The target is a TPM domain-containing protein from Lentisphaera, possibly a single domain of it.

Target sequence: MSFLNKEQQAQIGDAITAAELNTSGEVVLYLCKKCKGDIYEHAQEVFNKKELYKTEQRNGVLIVLSYQDHKLAVLGDEGINNVVEDGFWDDVIKHMVDQFKKDAYADALAEGIHMIGEKLKVHFPYQSDDVNELSNEILHED

The site spans several helices, the neighbouring strands and their connecting loops, and the binder is an antibody Fv.

Starting design: VH: QVQLVQSGAEVKKPGASVKVSCKASGYNFTFYDMNWVRQAPGQGLEWMGLINAYIGHTNYAQKLQGRVTMTTDTSTSTAYMELRSLRSDDTAVYYCARYSQQGPEYYWGQGTLVTVSS VL: DIQMTQSPSSLSASVGDRVTITCKASQNVGNSLGWYQQKPGKAPKRLIYSAFFLGSGVPSRFSGSGSGTEFTLTISNLQPEDFATYYCQQRYDDSYTFGQGTKLEIK

Structure prediction before any mutation:
């Protein structure tokens, strides 16, 4: 059984689509069961392996959730990191992890994605019409 | 803001045990591993082990396997490290530490000096 | 456990010098390697994460390189505040082991 059912995947996909509306930035959710080692280091490896740095304005954002062992990281590329206020990523993470419940991960993730999307819209106001965002925006570790 | 507050200094005799507590606040305790690190006087940092606060998974430094037990109490957001069969070379400052996801360093407890002497 | 071995264990240098410190892992740790600076009586400060990224507020005279099993910290144009002990740490698995440390002293 997958961590997200079909309704939850649709909810998250809709949240990502809404977050990327009117911005050139991209948001990716990466799910794994367990993560040995530091989740932030793993997120950096995923970011590089999936080539998420390939945005014109360096404004990709990766969310990694390791759901069986409760590990969460959010990694912004340098374009968005240069424009967000100190503590923004910590605020997004705190909001999500404070809202996580056994059956409410999708809601918490959608709220975090919304927070990221509002920041991207403010700083990178661009219509994302050339991005293949829906087909690969929720990734699962094999 | 993240805080890690440790129990006070202890003096122990060889052969005894010590249990150090680390009370966490300012974050969701189950979403971060708690690490324990020690530093003997004039020596380097030694990673002792970690515990995942959600599933209780532990991994201990091989050198300490069999002498160390790490536990958590999620209802009080407190981590514990117990070191048994103490020897004089276990004299050190013991730290609990949680890594920063968005900063350059661990969040560290204030340290607990454990002195093992006869 | 993944063993981390630093060299040299100590080193003397002058302000303005360029120094290198190496760290070897007993097995492949990818890029999951950090460098830390510790001054007496202080908690360690992370300088480098993921082998080569600078921590926030860390001067650009610090740089990291390497991957897999061998890693290097380079400090260019040494400043008086750089005289400290340096540690590598791997975070590849749930065994977050440190190197034994390198003490950098003023000549």
């Amino acid at each position: 059984m997958s961590f997200l059912n079909k309704e939850q995947q649709a909810q998250i996909g809709d949240a990502i689509t809404a977050a990327e509306l009117n911005t050139s930035g991209e948001v990716v959710l990466y799910l794994c069961k367990k993560c040995k080692g530091d989740i932030y280091e793993h997120a950096q490896e995923v970011f590089n392996k999936k080539e998420l740095y390939k945005t014109e304005q360096r404004n990709g954002v990766l969310i990694v959730l390791s759901y069986q062992d409760h590990k969460l990281a959010v990694l912004g590329d340098e374009g968005i990191n240069n424009v967000v206020e100190d503590g923004f990523w910590d605020d997004v993470i705190k909001h999500m992890v404070d809202q996580f419940k056994k059956d409410a991960y999708a809601d918490a993730l959608a709220e975090g994605i919304h927070m990221i999307g509002e920041k991207l819209k403010v700083h990178f106001p661009y219509q994302s019409d050339d991005v293949n965002e829906l087909s690969n925006e929720i990734l699962h570790e094999d | 803001q993240v805080q890690l507050v440790q129990s006070g200094a202890e003096v122990k005799k060889p052969g005894a045990s010590v249990k150090v507590s680390c009370k966490a606040s300012g974050y969701n305790f189950t979403f971060y591993d708690m690490n324990w690190v020690r530093q003997a006087p004039g020596q380097g940092l030694e990673w002792m082990g970690l515990i995942n606060a959600y599933i209780g998974h532990t991994n201990y430094a091989q050198k300490l396997q069999g002498r160390v037990t790490m536990t958590t109490d999620t209802s009080t957001s407190t981590a514990y490290m117990e070191l048994r069969s103490l020897r004089s070379d276990d004299t050190a400052v013991y730290y609990c530490a949680r890594y920063s996801q968005q900063g350059p360093e661990y969040y560290w407890g204030q340290g607990t000096l454990v002195t093992v002497s006869s | 456990d993944i063993q981390m071995t630093q060299s040299p264990s100590s080193l003397s240098a002058s302000v303005g010098d360029r120094v290198t410190i190496t760290c070897k892992a007993s097995q492949n740790v990818g890029n999951s390697l950090g460098w830390y600076q510790q001054k007496p009586g202080k908690a360690p400060k992370r300088l480098i994460y993921s082998a080569f990224f600078l921590g926030s507020g860390v001067p650009s005279r610090f740089s990291g390189s390497g991957s897999g099993t061998e890693f290097t910290l380079t400090i260019s144009n040494l400043q008086p505040e750089d005289f400290a002990t340096y540690y590598c740490q791997q975070r590849y698995d749930d065994s977050y082991t440190f190197g034994q440390g390198t003490k950098l002293e003023i000549k």

On one side of the site, target loop residues K36, G37 and D38 lead into a helix bearing Y40, E41, Q44 and N48. Strand residues from H70 to G76 and a helical stretch from W89 to K101 supply much of the rest. Binder residues carry the label VH or VL, unlabelled residues belong to the target, and numbering runs sequentially along each chain. All structures and effects on binding come from a structure prediction model, so they are plausible estimates rather than measurements.

## Round 1: VL S50R

VL S50R, in CDR-L2, gives a far poorer predicted binder than the starting design, which remains the baseline. The serine hydrogen-bonds to E41 through both backbone and side chain, and rests against Q44. Arginine might seem a natural partner for glutamate, but the variant cannot be placed reliably on the target, perhaps because so close a contact leaves no room for a long side chain.

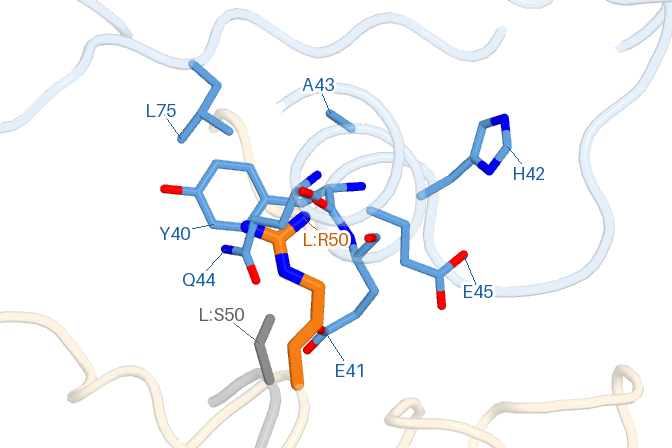
VL S50R overlaid on the baseline pose near Y40, E41 and Q44, with the old side chain gray, the new one orange and target residues blue. The close-ups each come from a single predicted structure, whose polar contacts are dashed; the discussion ignores those that don't recur across predictions.

## Round 2: VL S50A

With VL S50A, predicted affinity falls steeply. Alanine is small enough to fit but lacks the hydroxyl that bonds to E41, and again no dependable pose emerges. Taken with the arginine result, this suggests that the position needs both compactness and a hydrogen-bonding group.

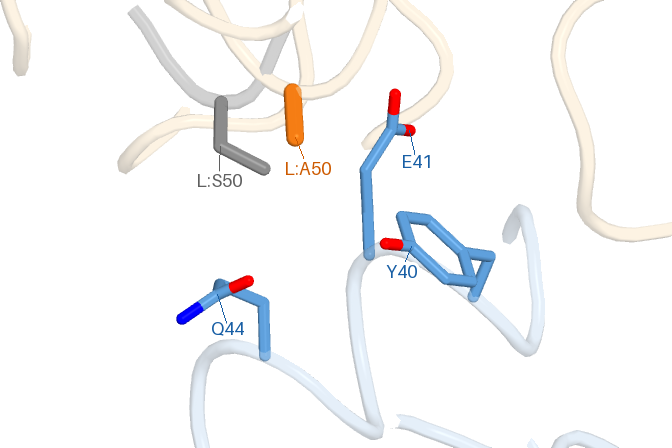
VL S50A beside Y40, E41 and Q44.

## Round 3: VL R91G

The modelled interface deteriorates sharply with VL R91G in CDR-L3. The arginine holds D38 through a salt bridge, packing and a hydrogen bond between their backbones. Glycine removes the side chain and probably loosens the loop, which may be why the variant finds no convincing placement.

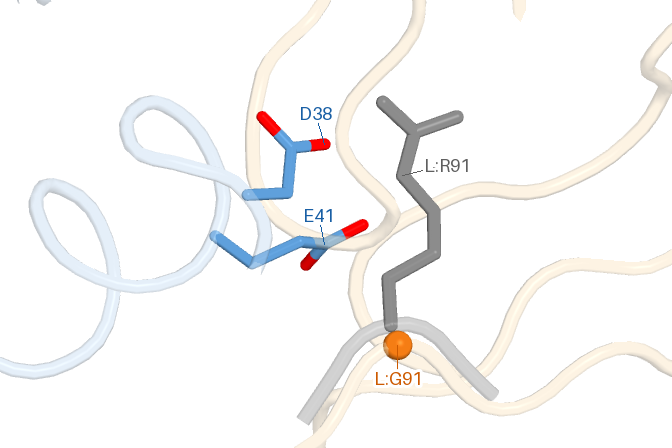
VL R91G overlaid on the baseline pose, with D38 and E41.

## Round 4: VH Y54W

VH Y54W, in CDR-H2, makes a much poorer predicted binder. The tyrosine lies against H70, whereas the tryptophan variant has no trustworthy pose. The larger ring may not fit, or the hydroxyl may matter; the contacts do not settle which.

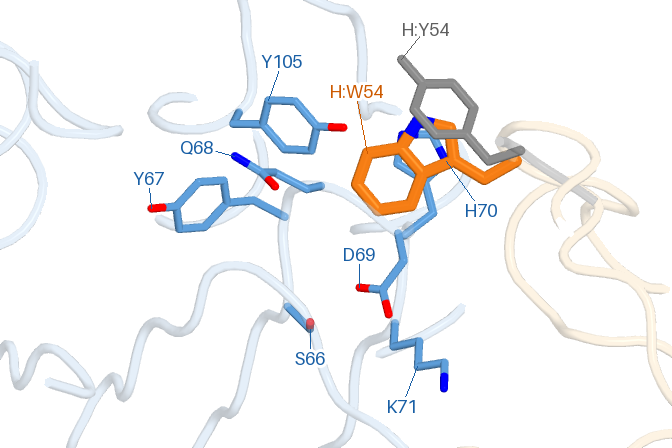
VH Y54W overlaid on the baseline pose near D69, H70 and K71.

## Round 5: VL F53L

Predicted affinity is essentially unchanged by VL F53L in CDR-L2. Phenylalanine only grazes Q44 and leucine packs against it, while VL D93 loses its contact with K36. Nonpolar contact with this polar side chain seems to offer little, and the starting design stays the baseline.

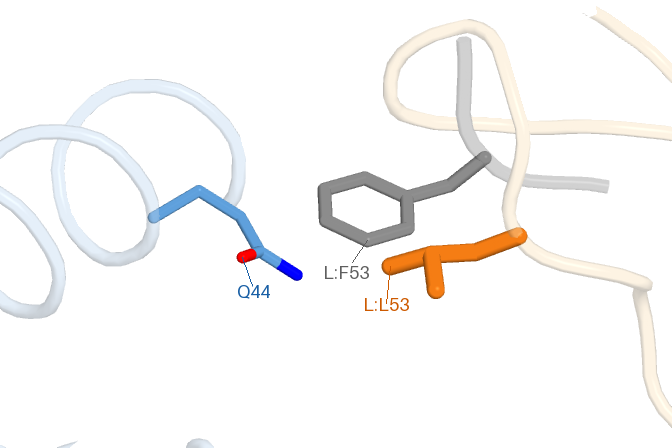
VL F53L next to Q44.

## Round 6: VH P104R

VH P104R, in CDR-H3, yields a better predicted binder and becomes the baseline. Proline has no consistent contact with the target, but arginine reaches the backbone of G76 with a hydrogen bond. The pose shifts: VH Q102 gains packing against L75 and its own bond to the G76 backbone. In exchange, VH F31 and VH Q101 let go of L72, and VH D33 loses its salt bridge to K71. The benefit could come from the new bonds, from freeing the loop of proline's constraint, or from both.

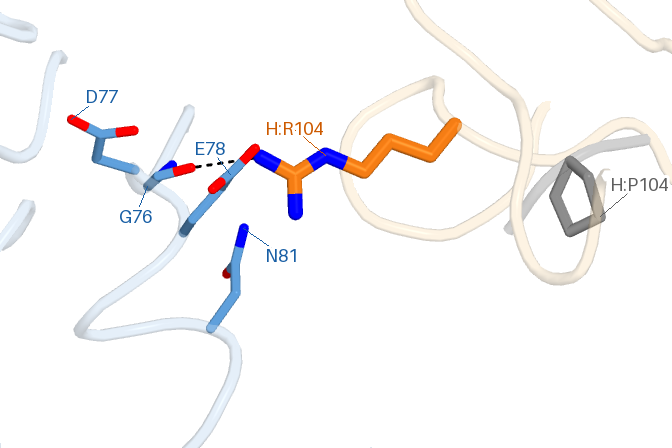
VH P104R near G76, D77, E78 and N81, with the previous binder overlaid on the new pose.

## Round 7: VH T30V

Predicted affinity rises with VH T30V in CDR-H1, and the edit joins VH P104R in the baseline. Threonine just brushes K101, and valine, which has a methyl in place of the hydroxyl, makes no lasting target contact. The contacts do not explain the gain.

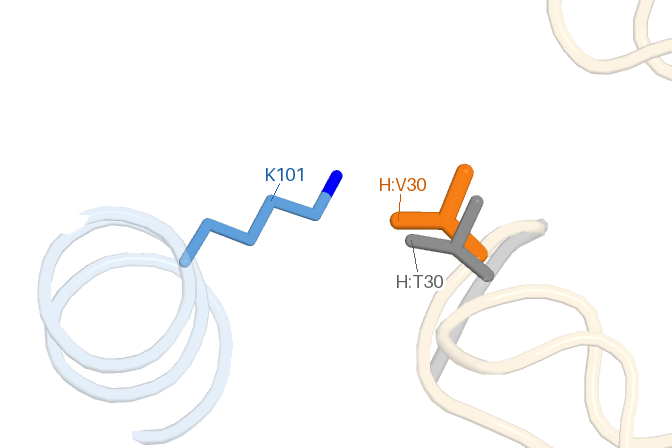
VH T30V shown with K101.

## Round 8: VH Y32I

VH Y32I, also in CDR-H1, leaves predicted affinity about level and is not kept. Tyrosine packs against D90 and hydrogen-bonds to it; isoleucine leans on Y40 instead. VL Y49 gains contact with Q44, but VH Y99 loses its bond to D38, and E41 loses both the packing of VL S32 and the backbone bond from VL S50. The new packing may offset these losses.

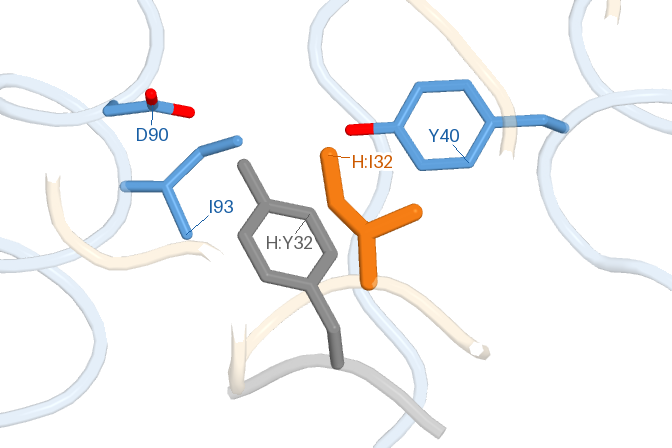
VH Y32I among Y40, D90 and I93.

## Round 9: VH Q101V

The modelled interface is neither better nor worse for VH Q101V in CDR-H3, so the baseline stands. Glutamine sits against W89 and D90, while valine has no persistent partner. Elsewhere VH Y27 leaves D90, VH Y32 meets Y40, and hydrogen bonds form from VH Y54 to D98 and from VH Q102 to N81. The glutamine's packing appears replaceable.

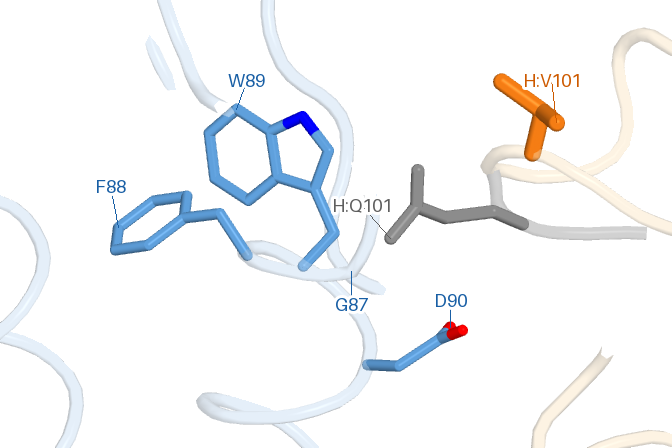
VH Q101V near G87, W89 and D90.

## Round 10: VL R91Y

VL R91Y causes a large fall in predicted affinity. The baseline arginine still grips D38, and with tyrosine the complex has no reliable arrangement. Since a large aromatic fares as badly as glycine, the likely requirement is a positive charge facing the aspartate, which bulk alone cannot supply.

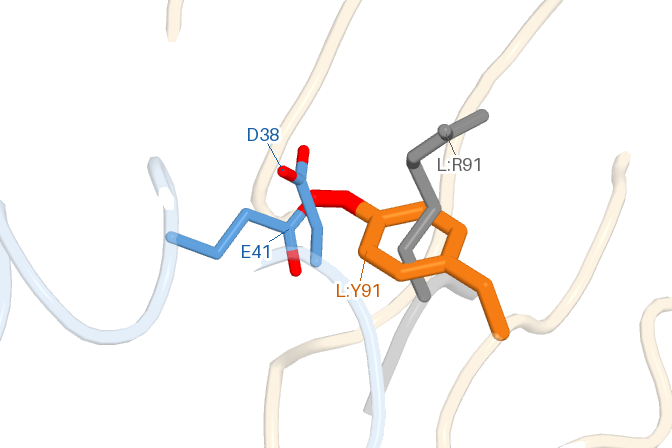
VL R91Y with D38 and E41.

## Round 11: VL F53Y

The modelled interface improves with VL F53Y, which is carried into the baseline. Phenylalanine by now packs against Q44; tyrosine keeps that contact and adds hydrogen bonds to Q44 and N48. Both amides suit a hydroxyl partner, which plausibly explains why tyrosine helps where leucine, on an earlier baseline, does not. Farther away, VH Y32 gains contact with Y40 and VH Y54 bonds to D98 and, through its backbone, K101, while VH R104 loses its bond to G76.

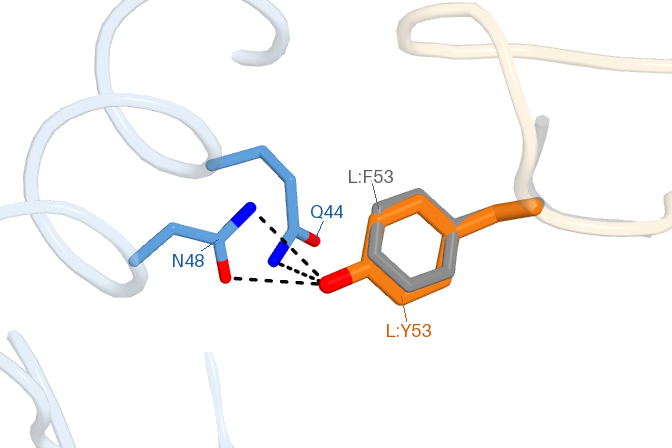
VL F53Y beside Q44 and N48.

## Round 12: VL Y96R

VL Y96R, in CDR-L3, produces a far poorer predicted binder. Tyrosine covers G37 and D38 and bonds to the D38 backbone; arginine instead forms a salt bridge with E41, and the pose moves. VH F31 gains contact with V97, but VH Y27 loses its contact with D90 and its bond to D91, and VH Y54 its bond to D98. VH D33 ends up against D38, like charge against like. That repulsion and the lost contacts probably outweigh the new salt bridge.

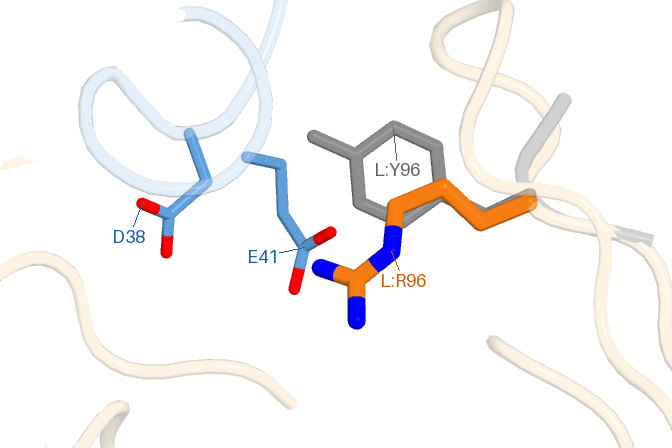
VL Y96R near D38 and E41, with the previous binder overlaid on the new pose.

## Round 13: VH Y32H

With VH Y32H, predicted affinity holds roughly steady, and tyrosine stays in the baseline. Histidine preserves the hydrogen bond to D90 but not the packing against Y40 and D90. Other contacts are traded: VH R104 regains G76, for example, while VH Y27 loses its bond to D91. Together with the isoleucine result, this points to a tolerant position.

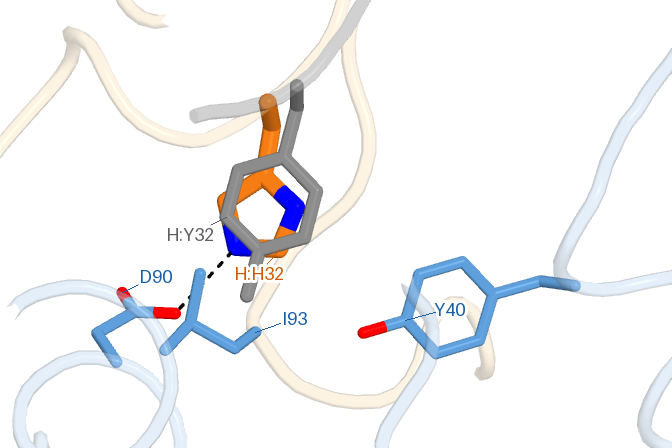
VH Y32H among Y40, D90 and I93.

## Round 14: VH Q101A

VH Q101A gives a comparable predicted binder and is not adopted. In this baseline the glutamine only skims D86. Alanine touches W89 and bonds to Y40 through its backbone, while VH Y32 loses its contact with Y40. As with valine, the glutamine side chain seems dispensable.

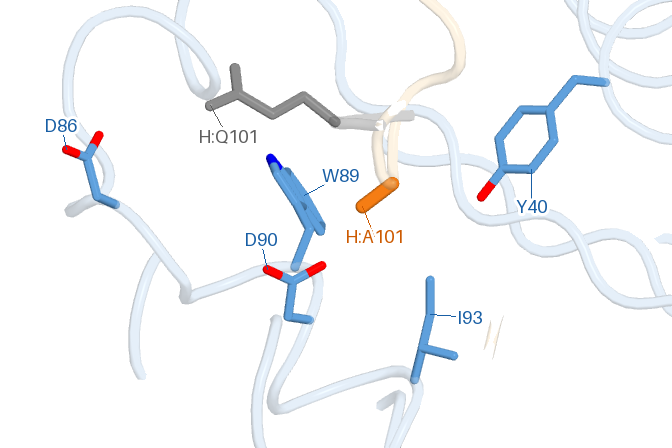
VH Q101A near Y40, D86 and W89.

## The resulting design and what the site favors

The best design carries VH T30V, VH P104R and VL F53Y. It is a far better predicted binder than the start, and its interface is modelled with confidence.

Final design: VH: QVQLVQSGAEVKKPGASVKVSCKASGYNFVFYDMNWVRQAPGQGLEWMGLINAYIGHTNYAQKLQGRVTMTTDTSTSTAYMELRSLRSDDTAVYYCARYSQQGREYYWGQGTLVTVSS VL: DIQMTQSPSSLSASVGDRVTITCKASQNVGNSLGWYQQKPGKAPKRLIYSAFYLGSGVPSRFSGSGSGTEFTLTISNLQPEDFATYYCQQRYDDSYTFGQGTKLEIK

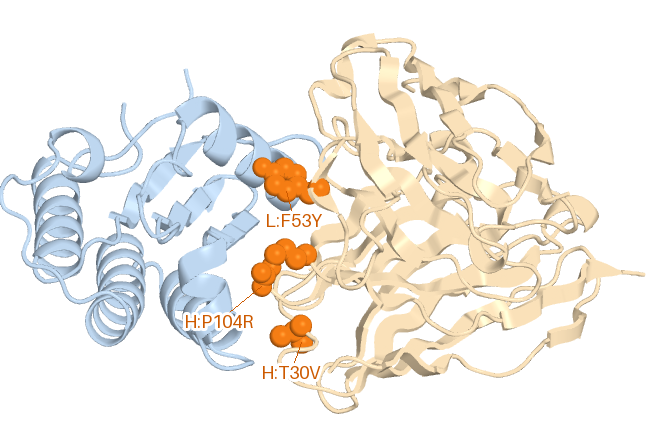
The final complex, with the target pale blue, the binder pale orange and the side chains that differ from the start as orange spheres.

The predictions favor a precise light-chain fit from G37 to N48. They call for a positively charged arginine at VL 91 facing D38, a small hydroxyl-bearing serine at VL 50 facing E41, and tyrosine at VL 96 over G37 and D38. At VL 53 they prefer tyrosine, whose ring packs against Q44 and whose hydroxyl can reach both Q44 and N48.

In the modelled heavy chain, VH Q102 bonds to the backbone of V74 and G76, VH Y99 engages D38 and Y40, and VH Y27, VH N28 and VH F31 line the helix from D90 to K94, though no edit tests these residues directly. VH Y54 finishes against V97, D98 and K101; its advantage over tryptophan is seen in the starting pose, the only one where it is tested. Arginine at VH 104 and valine at VH 30 are also favored, although neither holds a steady target contact in the final model. VH 32 and VH 101 accept the alternatives tried without benefit.

The predictions argue against stripping the side-chain partners from D38 and E41, adding bulk at VL 50 or VH 54, and introducing arginine simply because an acidic residue is near. They favor keeping the existing anchors and adding hydrogen bonds from positions that have none to lose.